# A nanobody interface on a DUF1844 domain-containing protein

The nanobody covers a helical surface of a bacterial DUF1844 domain-containing protein, where nonpolar and aromatic side chains lie among glutamates and glutamines. All structures and outcomes here are computed, with nothing measured in the lab.

Target sequence: MAQQQHTDQALFTALLFSLHAAGMQQLGKIMNPLTGEVERDLEQAQATIEMLEMIKRKTAGNLVENENKLLARLLYELQMNYVEEAGKDQKSGTDPTSSGTTTSDTAQDKT

Starting nanobody: QVQLVESGGGLVQAGGSLTLSCVASGRTLRFMVVGWFRQAPGKEREFVAAINPLDGSTNYADSVKGRFTISRDDAKNTVYLQMNSLKPEETAVYYCAAVYAANTPTRAEEYAYWGQGTQVTVSS

Folding the sequences together gives this model.
Amino acid sequence: MAQQQHTDQALFTALLFSLHAAGMQQLGKIMNPLTGEVERDLEQAQATIEMLEMIKRKTAGNLVENENKLLARLLYELQMNYVEEAGKDQKSGTDPTSSGTTTSDTAQDKT
Amino acid sequence: QVQLVESGGGLVQAGGSLTLSCVASGRTLRFMVVGWFRQAPGKEREFVAAINPLDGSTNYADSVKGRFTISRDDAKNTVYLQMNSLKPEETAVYYCAAVYAANTPTRAEEYAYWGQGTQVTVSS
């Protein structure tokens, strides 16, 4: 019992850090280790956050306290970084989750 | 792109109540600060209330504290403004606005996306 529960805690923690790292890479906060480049994909970052939110819902009531705290912390960090990166695009008139470049913020769009 | 549509405006007697709704389409409000502003004829847009989705933080204009409540329903992609004890000077067009921000902005120029507004008329 203790060995299997200990193993599950380690595996769950590894899963959370893997998703967090993927989300941070998709937000352009860390380099992609396969390409050596910093790149952003805010749609994929949103999908990664949604996966963690789904994990939180499906594991509710089944996590030990340290797992709950870690999940909450890592999810919040991704959410805050998402807001920061999406905020950069809205200042330029770029839609952060779609192909919207500078089309909807022009003066002709107001009529 | 996000489109914001306000509803729930209308004519109400002084002291009465209204609930305004701001429904978003095209994008979720889950990561966006949503604010309510109002503009009376001949005046500049005035901040009313805002809610931050990440921590639930709210800001209210001093003139509406205790009478207005902002809330959100992520499942409906909607933000509400409950307005109680309405005064005739609160007659205005009310606008919903949204922005990605870590704080909870109170100035109109900090908001990126705007609805078309809904008229609220408070009769004396």
């Amino acid at each position: 019992m203790a060995q299997q529960q200990h193993t599950d805690q380690a595996l769950f923690t590894a899963l959370l850090f893997s998703l967090h790292a993927a989300g941070m890479q998709q937000l352009g906060k860390i380099m992609n280790p396969l390409t050596g480049e910093v790149e952003r994909d805010l749609e994929q970052a949103q999908a990664t956050i949604e996966m963690l939110e789904m994990i939180k819902r499906k594991t509710a009531g089944n996590l030990v306290e340290n797992e709950n705290k870690l999940l909450a912390r890592l999810l919040y960090e991704l959410q805050m970084n998402y807001v920061e990166e999406a905020g950069k695009d809205q200042k330029s008139g770029t839609d952060p989750t779609s192909s919207g470049t500078t089309t909807s913020d022009t003066a002709q769009d107001k009529t | 792109q996000v489109q914001l549509v306000e509803s729930g405006g209308g004519l109400v007697q002084a002291g009465g109540s209204l609930t305004l709704s701001c429904v978003a389409s095209g994008r979720t409000l889950r990561f966006m600060v949503v604010g309510w502003f109002r503009q009376a004829p001949g005046k500049e847009r005035e901040f009313v209330a805002a809610i931050n989705p990440l921590d639930g933080s709210t800001n209210y204009a001093d003139s509406v504290k205790g009478r207005f409540t902002i809330s959100r329903d992520d499942a409906k992609n909607t933000v509400y403004l409950q307005m109680n004890s309405l005064k005739p000077e609160e007659t205005a067009v009310y606008y919903c606005a949204a922005v990605y921000a870590a704080n909870t902005p109170t100035r109109a120029e900090e908001y990126a996306y705007w609805g078309q507004g809904t008229q609220v008329t408070v009769s004396s």

Residues are numbered sequentially along each chain, not by an antibody scheme. In the starting binder's first binding loop, CDR1, Arg30 forms salt bridges with target Glu50 and Glu53, and Phe31 rests against target Gln46, Ile49 and Tyr82. In CDR2, Leu54 covers target Gln79, Met80 and Val83. In CDR3, Tyr100 lies against target Ala86 and Gln90, with a backbone hydrogen bond to the latter, while Ala102 meets target Met80 and Ala112 meets target Gln90.

Every replacement is on the binder, and each mutant is compared with the parent sequence, meaning the best design up to that point.

## CDR3 and the surface around target Gln90

Built into the parent sequence, Tyr100→Leu, Ala101→Tyr, Ala102→Ile and Tyr113→Trp greatly loosen predicted binding. Besides altering the residues that meet target Met80, Ala86 and Gln90, they add bulk where Ala101 only grazes target Val83 and Tyr113 grazes target Gln90. The mutant cannot be placed reliably, so its new contacts are unknown.

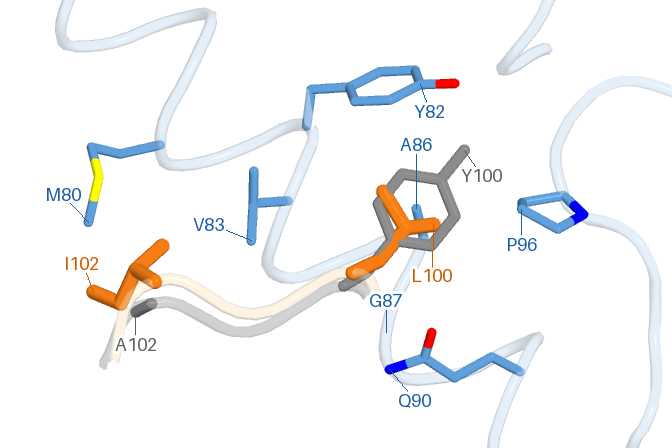
Tyr100→Leu and Ala102→Ile overlaid on the parent's pose near target Met80, Ala86 and Gln90, with old side chains gray, new ones orange and target residues blue. These views use one predicted model apiece and draw its polar contacts as dashes; the text counts only contacts that most of the models share.

The mutant with Tyr100→Leu and Ala101→Ser shows a loss of predicted affinity. Leucine may cover target Ala86 and Gln90 less well than a flat ring does, and serine brings a hydroxyl near nonpolar target Val83. No dependable pose is available to check either idea.

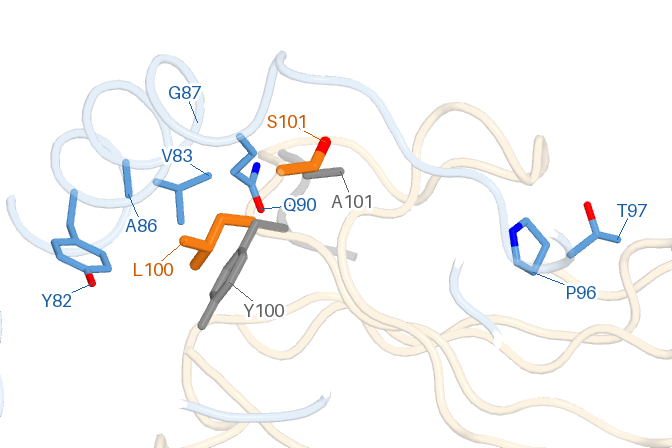
Tyr100→Leu and Ala101→Ser beside target Val83, Ala86 and Gln90.

Against the target, the Phe31→Asp and Tyr113→Asp mutant is predicted to perform far worse than the parent sequence. Its placement is uncertain, but exchanging the ring on target Ile49 and Tyr82 for a carboxylate plausibly costs nonpolar contact and puts negative charge near the target's glutamates. The second aspartate may also contribute.

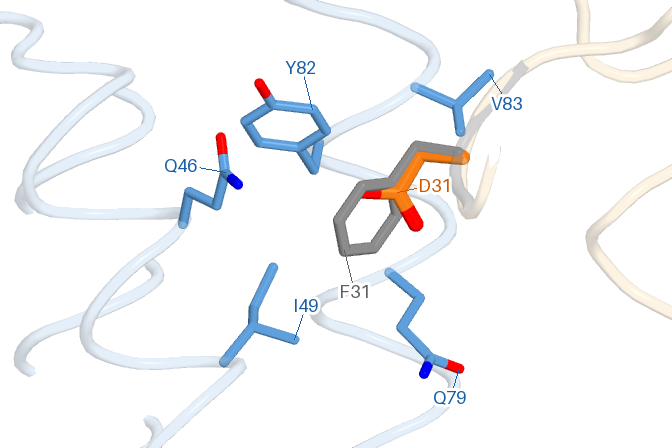
Phe31→Asp overlaid on the parent's pose, with target Gln46, Ile49 and Tyr82.

With Leu54→Gln and Tyr100→Leu on the binder, predicted binding is down from the parent sequence. A polar amide replaces the leucine on target Met80 and Val83, and the ring beside target Gln90 is removed again. Either could weaken packing, though the new contacts are unresolved.

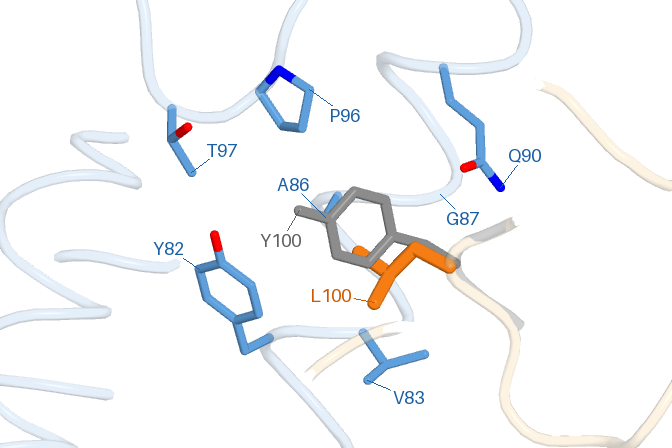
Tyr100→Leu superimposed on the parent's pose near target Ala86, Gly87 and Gln90.

Modeling suggests that Arg27→Asn with Tyr113→Trp loosens binding sharply relative to the parent sequence. Arg27 has no lasting contact and Tyr113 only brushes target Gln90, yet the mutant has no trustworthy pose. The contacts do not explain this result.

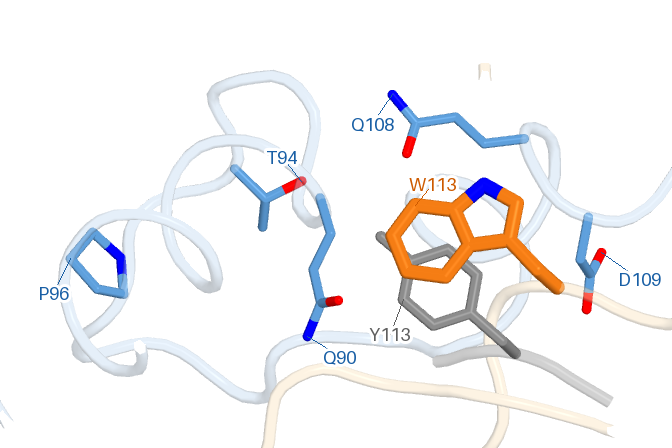
Tyr113→Trp with target Gln90, Thr94 and Pro96.

## The loops facing target Ile49, Met80 and Tyr82

Introduced into the parent sequence, Phe31→Tyr and Ala102→His produce a gain in predicted binding. Tyr31 keeps the packing against target Gln46, Ile49 and Tyr82 and adds a hydrogen bond to target Glu53. Where alanine met only target Met80, His102 also reaches target Val83 and Glu84 and hydrogen bonds to the Met80 backbone. Each side chain combines a ring with a polar group, so either could account for the gain. Both are carried forward.

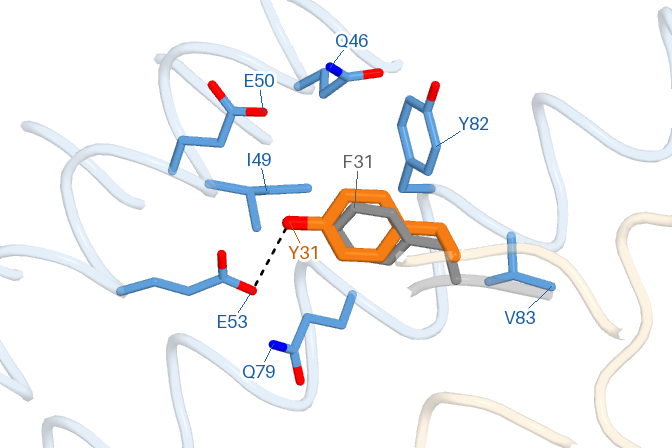
Phe31→Tyr among target Gln46, Ile49, Glu53 and Tyr82.

Placed in this new parent sequence, Arg30→Phe, Tyr31→Leu and Tyr113→Thr tighten predicted binding. Arg30 by now only skims target Glu53, whereas Phe30 takes over the target patch of Gln46, Ile49 and Tyr82 from Tyr31. Leu31 settles on target Gln79, Tyr82 and Val83, and binder Leu54 gains contact with that valine. Thr113 gives up the tyrosine's packing against target Gln90. Broader nonpolar coverage by CDR1 may outweigh the contacts lost, and all three replacements are kept.

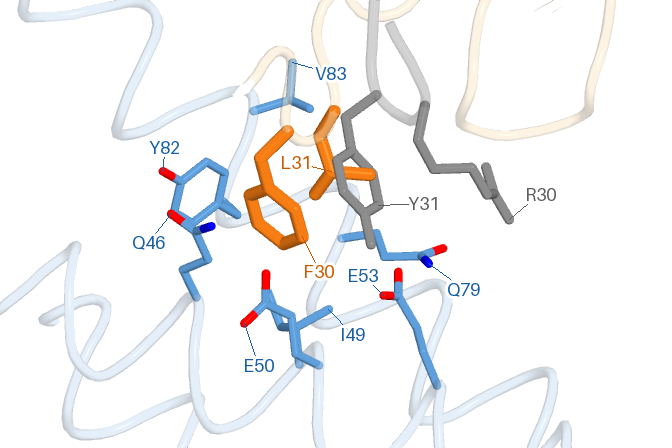
Arg30→Phe and Tyr31→Leu with target Gln46, Ile49, Gln79 and Tyr82.

The mutant carrying Leu31→Asn, Leu54→Tyr, Tyr100→Ile and His102→Ile shows a large loss of predicted affinity. All three loops change where they touch the target helix running from Gln79 to Gln90. Asparagine is more polar than leucine, and isoleucine has no side-chain group for hydrogen bonding, but without a reliable pose the cause stays open.

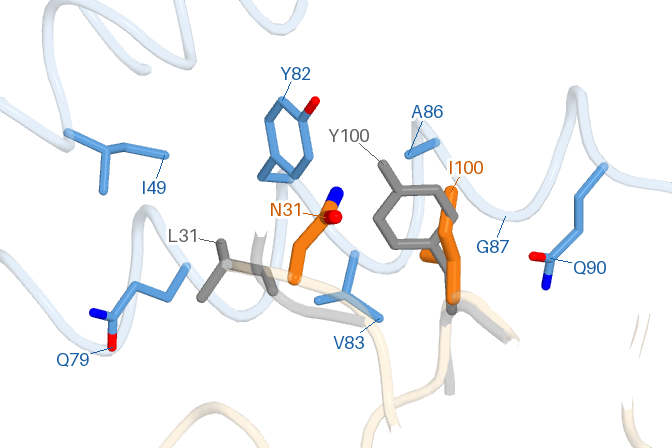
Tyr100→Ile and Leu31→Asn overlaid on the parent's pose near target Gln79, Tyr82 and Gln90.

The Thr28→Arg, Pro53→Gly, Leu54→Trp and Val99→Thr mutant is predicted to perform better against the target than the parent sequence. The pose shifts, and Arg28 forms a salt bridge with target Glu50, where threonine only grazed target Gln46. Trp54 lies on target Tyr76 and Met80 instead of leucine's partners, Gln79 and Val83. Thr99, similar in size to valine, turns a faint touch on target Gln90 into a hydrogen bond. Position 53 makes no steady contact before or after, though glycine might help the loop accommodate tryptophan. All four pass into the parent sequence, their separate contributions unknown.

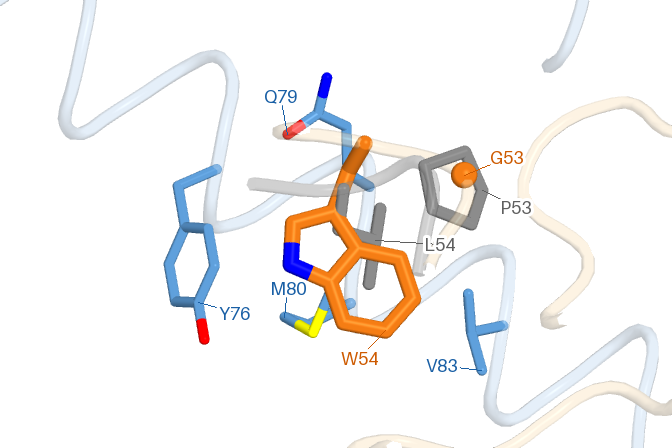
Leu54→Trp and Pro53→Gly near target Tyr76 and Met80, with the previous binder overlaid on the new pose.

## The polar edges at target Glu50 and Gln90

With Arg28→Gly, Thr99→Gln, Arg107→Gly and Ala112→Val on the binder, predicted binding falls far below that of the parent sequence. Gly28 loses the salt bridge to target Glu50, and Gln99 and Val112 scarcely reach target Gln90. Position 107 has no steady contact in either design. As the pose shifts, binder His102 loses its hydrogen bond to target Met80 and its packing on target Val83 and Glu84, which suggests that changes at the edges can unsettle other contacts.

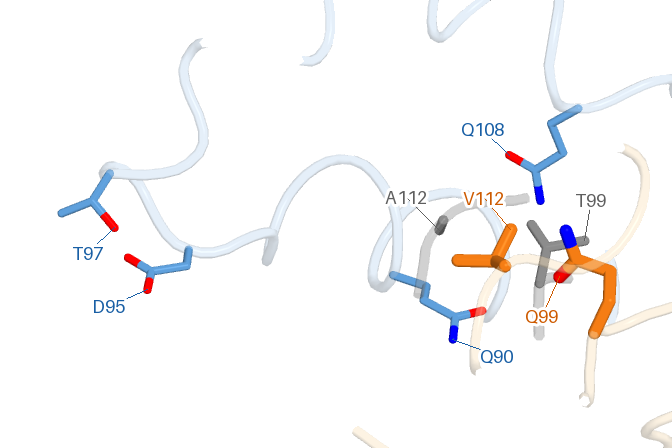
Ala112→Val and Thr99→Gln beside target Gln90, Asp95 and Thr97.

Modeling suggests that Arg28→Tyr, Arg107→Asn and Ala112→Leu greatly loosen binding compared with the parent sequence. Tyrosine lacks the charge that pairs with target Glu50, and leucine may be too bulky where alanine meets target Gln90. Both are inferences, since the mutant's placement is uncertain.

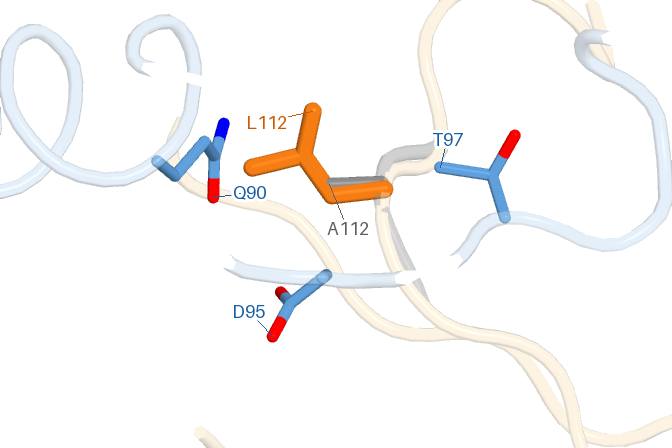
Ala112→Leu superimposed on the parent's pose, with target Gln90, Asp95 and Thr97.

Introduced into the parent sequence, Arg28→Thr, Leu31→Tyr, Met32→Asp and His102→Ala produce a large loss in predicted binding. They remove the side chains bonded to target Glu50 and Met80, and add a charge where Met32 brushes target Gln90. Tyr31 belonged to an earlier gain, but binder Phe30 now occupies its former site. No reliable pose separates these possible causes.

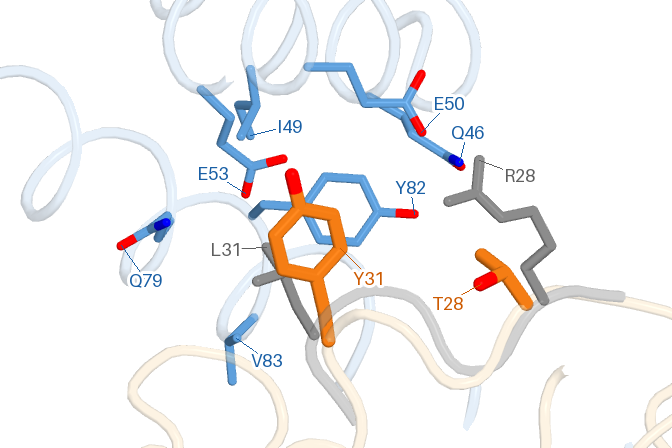
Leu31→Tyr and Arg28→Thr overlaid on the parent's pose near target Glu50, Gln79 and Tyr82.

## CDR1 and the patch between target Gln46 and Tyr82

Built into the parent sequence, Leu31→Phe and Tyr100→Phe loosen predicted binding sharply. In a shifted pose, Phe31 leaves leucine's contact with target Gln79 and covers target Gln46, Ile49, Glu50 and Tyr82. Binder Phe30 trades target Gln46 and Tyr82 for Glu53, while binder Trp54 trades target Met80 for Ile49 and Gln79. Phe100 keeps the tyrosine's contacts except for target Val83. The adjacent CDR1 rings appear to compete for one patch, although the missing hydroxyl at position 100 may matter too.

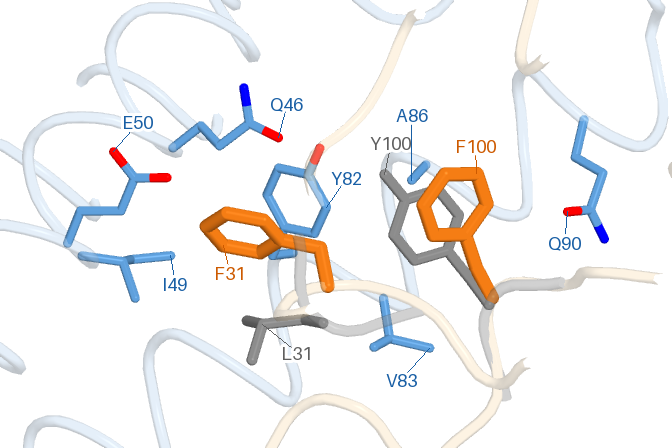
Tyr100→Phe and Leu31→Phe near target Ile49, Tyr82 and Gln90, with the parent overlaid on the new pose.

The mutant with Phe30→Arg, Tyr100→Leu and His102→Ala shows a steep drop in predicted affinity. It lacks the rings that cover the target around Ile49, Ala86 and Met80, respectively. Lost packing is a likely cause, though the new contacts cannot be assigned.

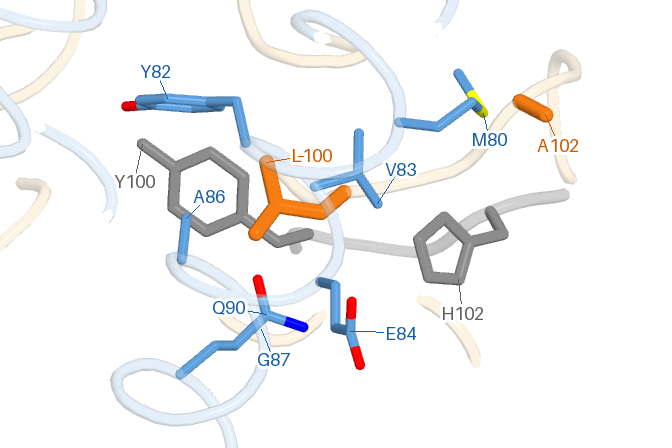
Tyr100→Leu and His102→Ala with target Met80, Val83, Glu84 and Gln90.

Against the target, the Leu31→Trp, Thr99→Tyr and Ala101→Thr mutant is expected to perform far worse than the parent sequence. Every replacement adds bulk: where Leu31 meets target Gln79 and Tyr82, where Thr99 bonds to target Gln90, and where Ala101 skims target Val83. Crowding is plausible, but there is no dependable pose to show it.

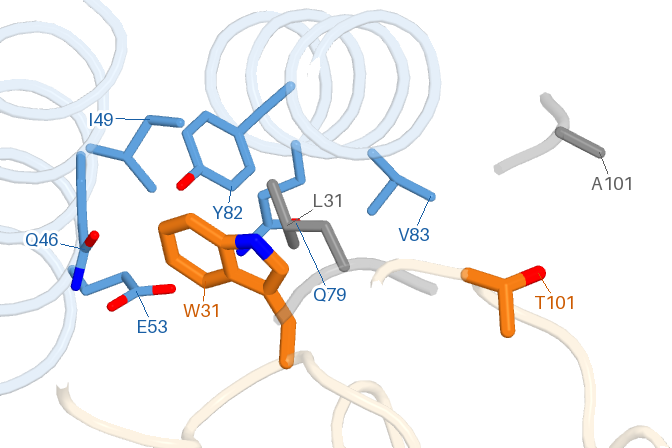
Leu31→Trp and Ala101→Thr beside target Ile49, Gln79, Tyr82 and Val83.

With Phe30→Thr and Ala101→Met on the binder, predicted binding is far down from the parent sequence. Thr30 hydrogen bonds to target Glu53 but gives up the ring's packing on target Gln46, Ile49, Glu50 and Tyr82. Met101, like alanine, hardly touches target Val83. The pose shifts, bringing binder Arg28 against target Gln46 and Glu50 and binder Leu31 against target Ile49, while binder Tyr100 leaves target Val83. The added contacts apparently do not make up for those lost.

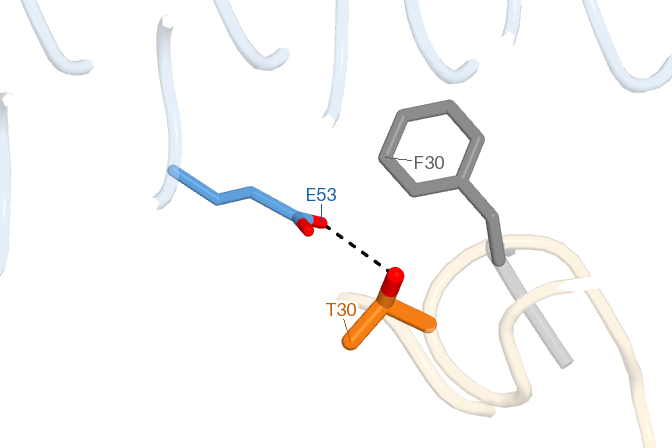
Phe30→Thr beside target Glu53, with the parent overlaid on the new pose.

Modeling suggests that Arg28→Leu with Phe30→Val binds much more loosely than the parent sequence. Leucine cannot form the salt bridge to target Glu50, and valine is probably too short to span the target from Gln46 to Tyr82. The pose is unresolved, but nonpolar character alone seems insufficient at this pair of positions.

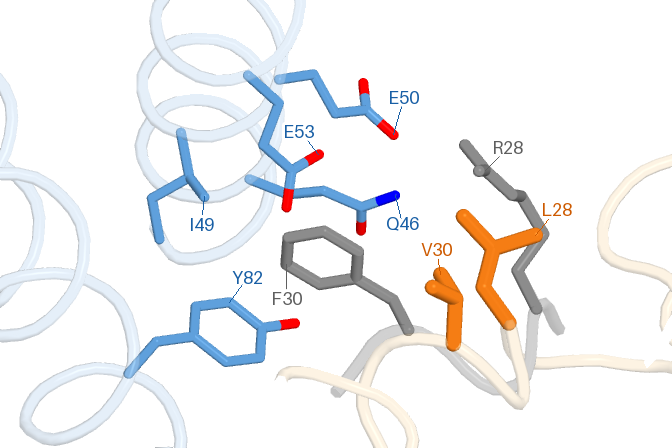
Phe30→Val and Arg28→Leu superimposed on the parent's pose near target Ile49, Glu50 and Tyr82.

Introduced into the parent sequence, Phe30→Arg, Trp54→Leu and Ala112→Asp produce a large loss in predicted binding. In a shifted pose, Arg30 forms salt bridges with target Glu50 and Glu53 but does not replace the ring on target Gln46, Ile49 and Tyr82. Leu54 still meets target Tyr76 and Met80 and adds Gln79. Asp112 stays against target Gln90, while binder Thr99 loses its hydrogen bond there. Surface salt bridges compete with water and may be worth less here than aromatic packing, though the effect of Arg30 is not isolated.

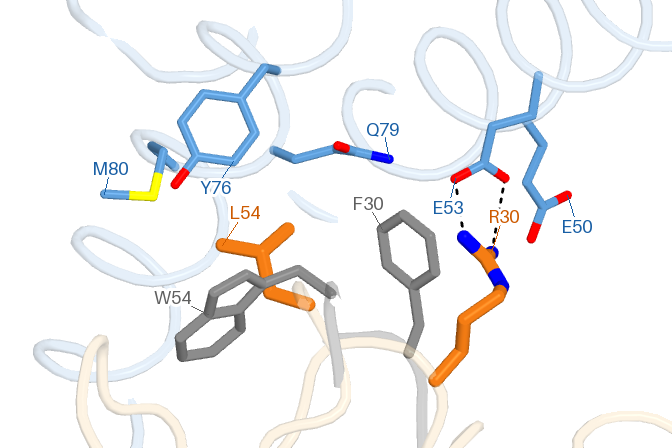
Phe30→Arg and Trp54→Leu near target Glu50, Glu53, Tyr76 and Met80, with the parent overlaid on the new pose.

## The interface as a whole

The best design carries Thr28→Arg, Arg30→Phe, Phe31→Leu, Pro53→Gly, Leu54→Trp, Val99→Thr, Ala102→His and Tyr113→Thr. It is predicted to bind far better than the starting nanobody, and its interface is modeled with confidence.

Final nanobody: QVQLVESGGGLVQAGGSLTLSCVASGRRLFLMVVGWFRQAPGKEREFVAAINGWDGSTNYADSVKGRFTISRDDAKNTVYLQMNSLKPEETAVYYCAATYAHNTPTRAEEYATWGQGTQVTVSS

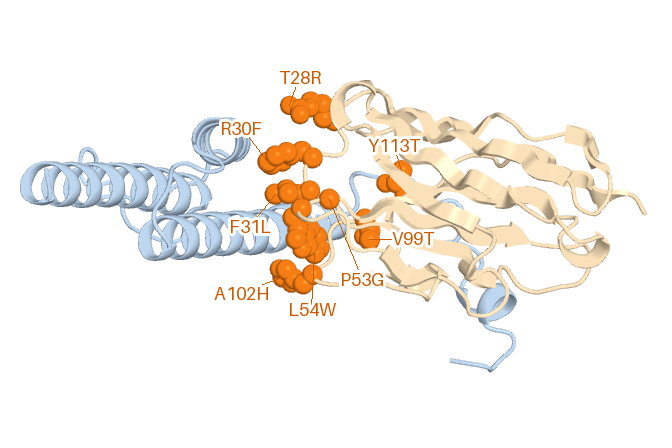
The whole final complex, with the target pale blue, the binder pale orange and side chains that differ from the start as orange spheres.

Because replacements always come in groups, the preferences at single positions are inferred. In CDR1, the predictions favor an aromatic ring at binder position 30 on target Gln46, Ile49 and Tyr82, a medium-sized nonpolar neighbor such as Leu31 on target Gln79 and Tyr82, and a positive charge at position 28 for target Glu50. In CDR2, they favor a broad ring such as Trp54, accompanied by Gly53, over target Tyr76 and Met80. In CDR3, they favor Tyr100 along the target helix from Tyr82 to Gln90, His102 to pack and hydrogen bond at target Met80, and the small Thr99 and Ala112 beside target Gln90.

The predictions disfavor combinations that put a second ring beside binder Phe30, exchange that residue for a small or charged one, remove Arg28 or His102, replace Tyr100, or enlarge binder positions 99, 101 and 112. Overall, they favor uncrowded aromatic and nonpolar packing across the target's helices, with salt bridges and hydrogen bonds added around that packing.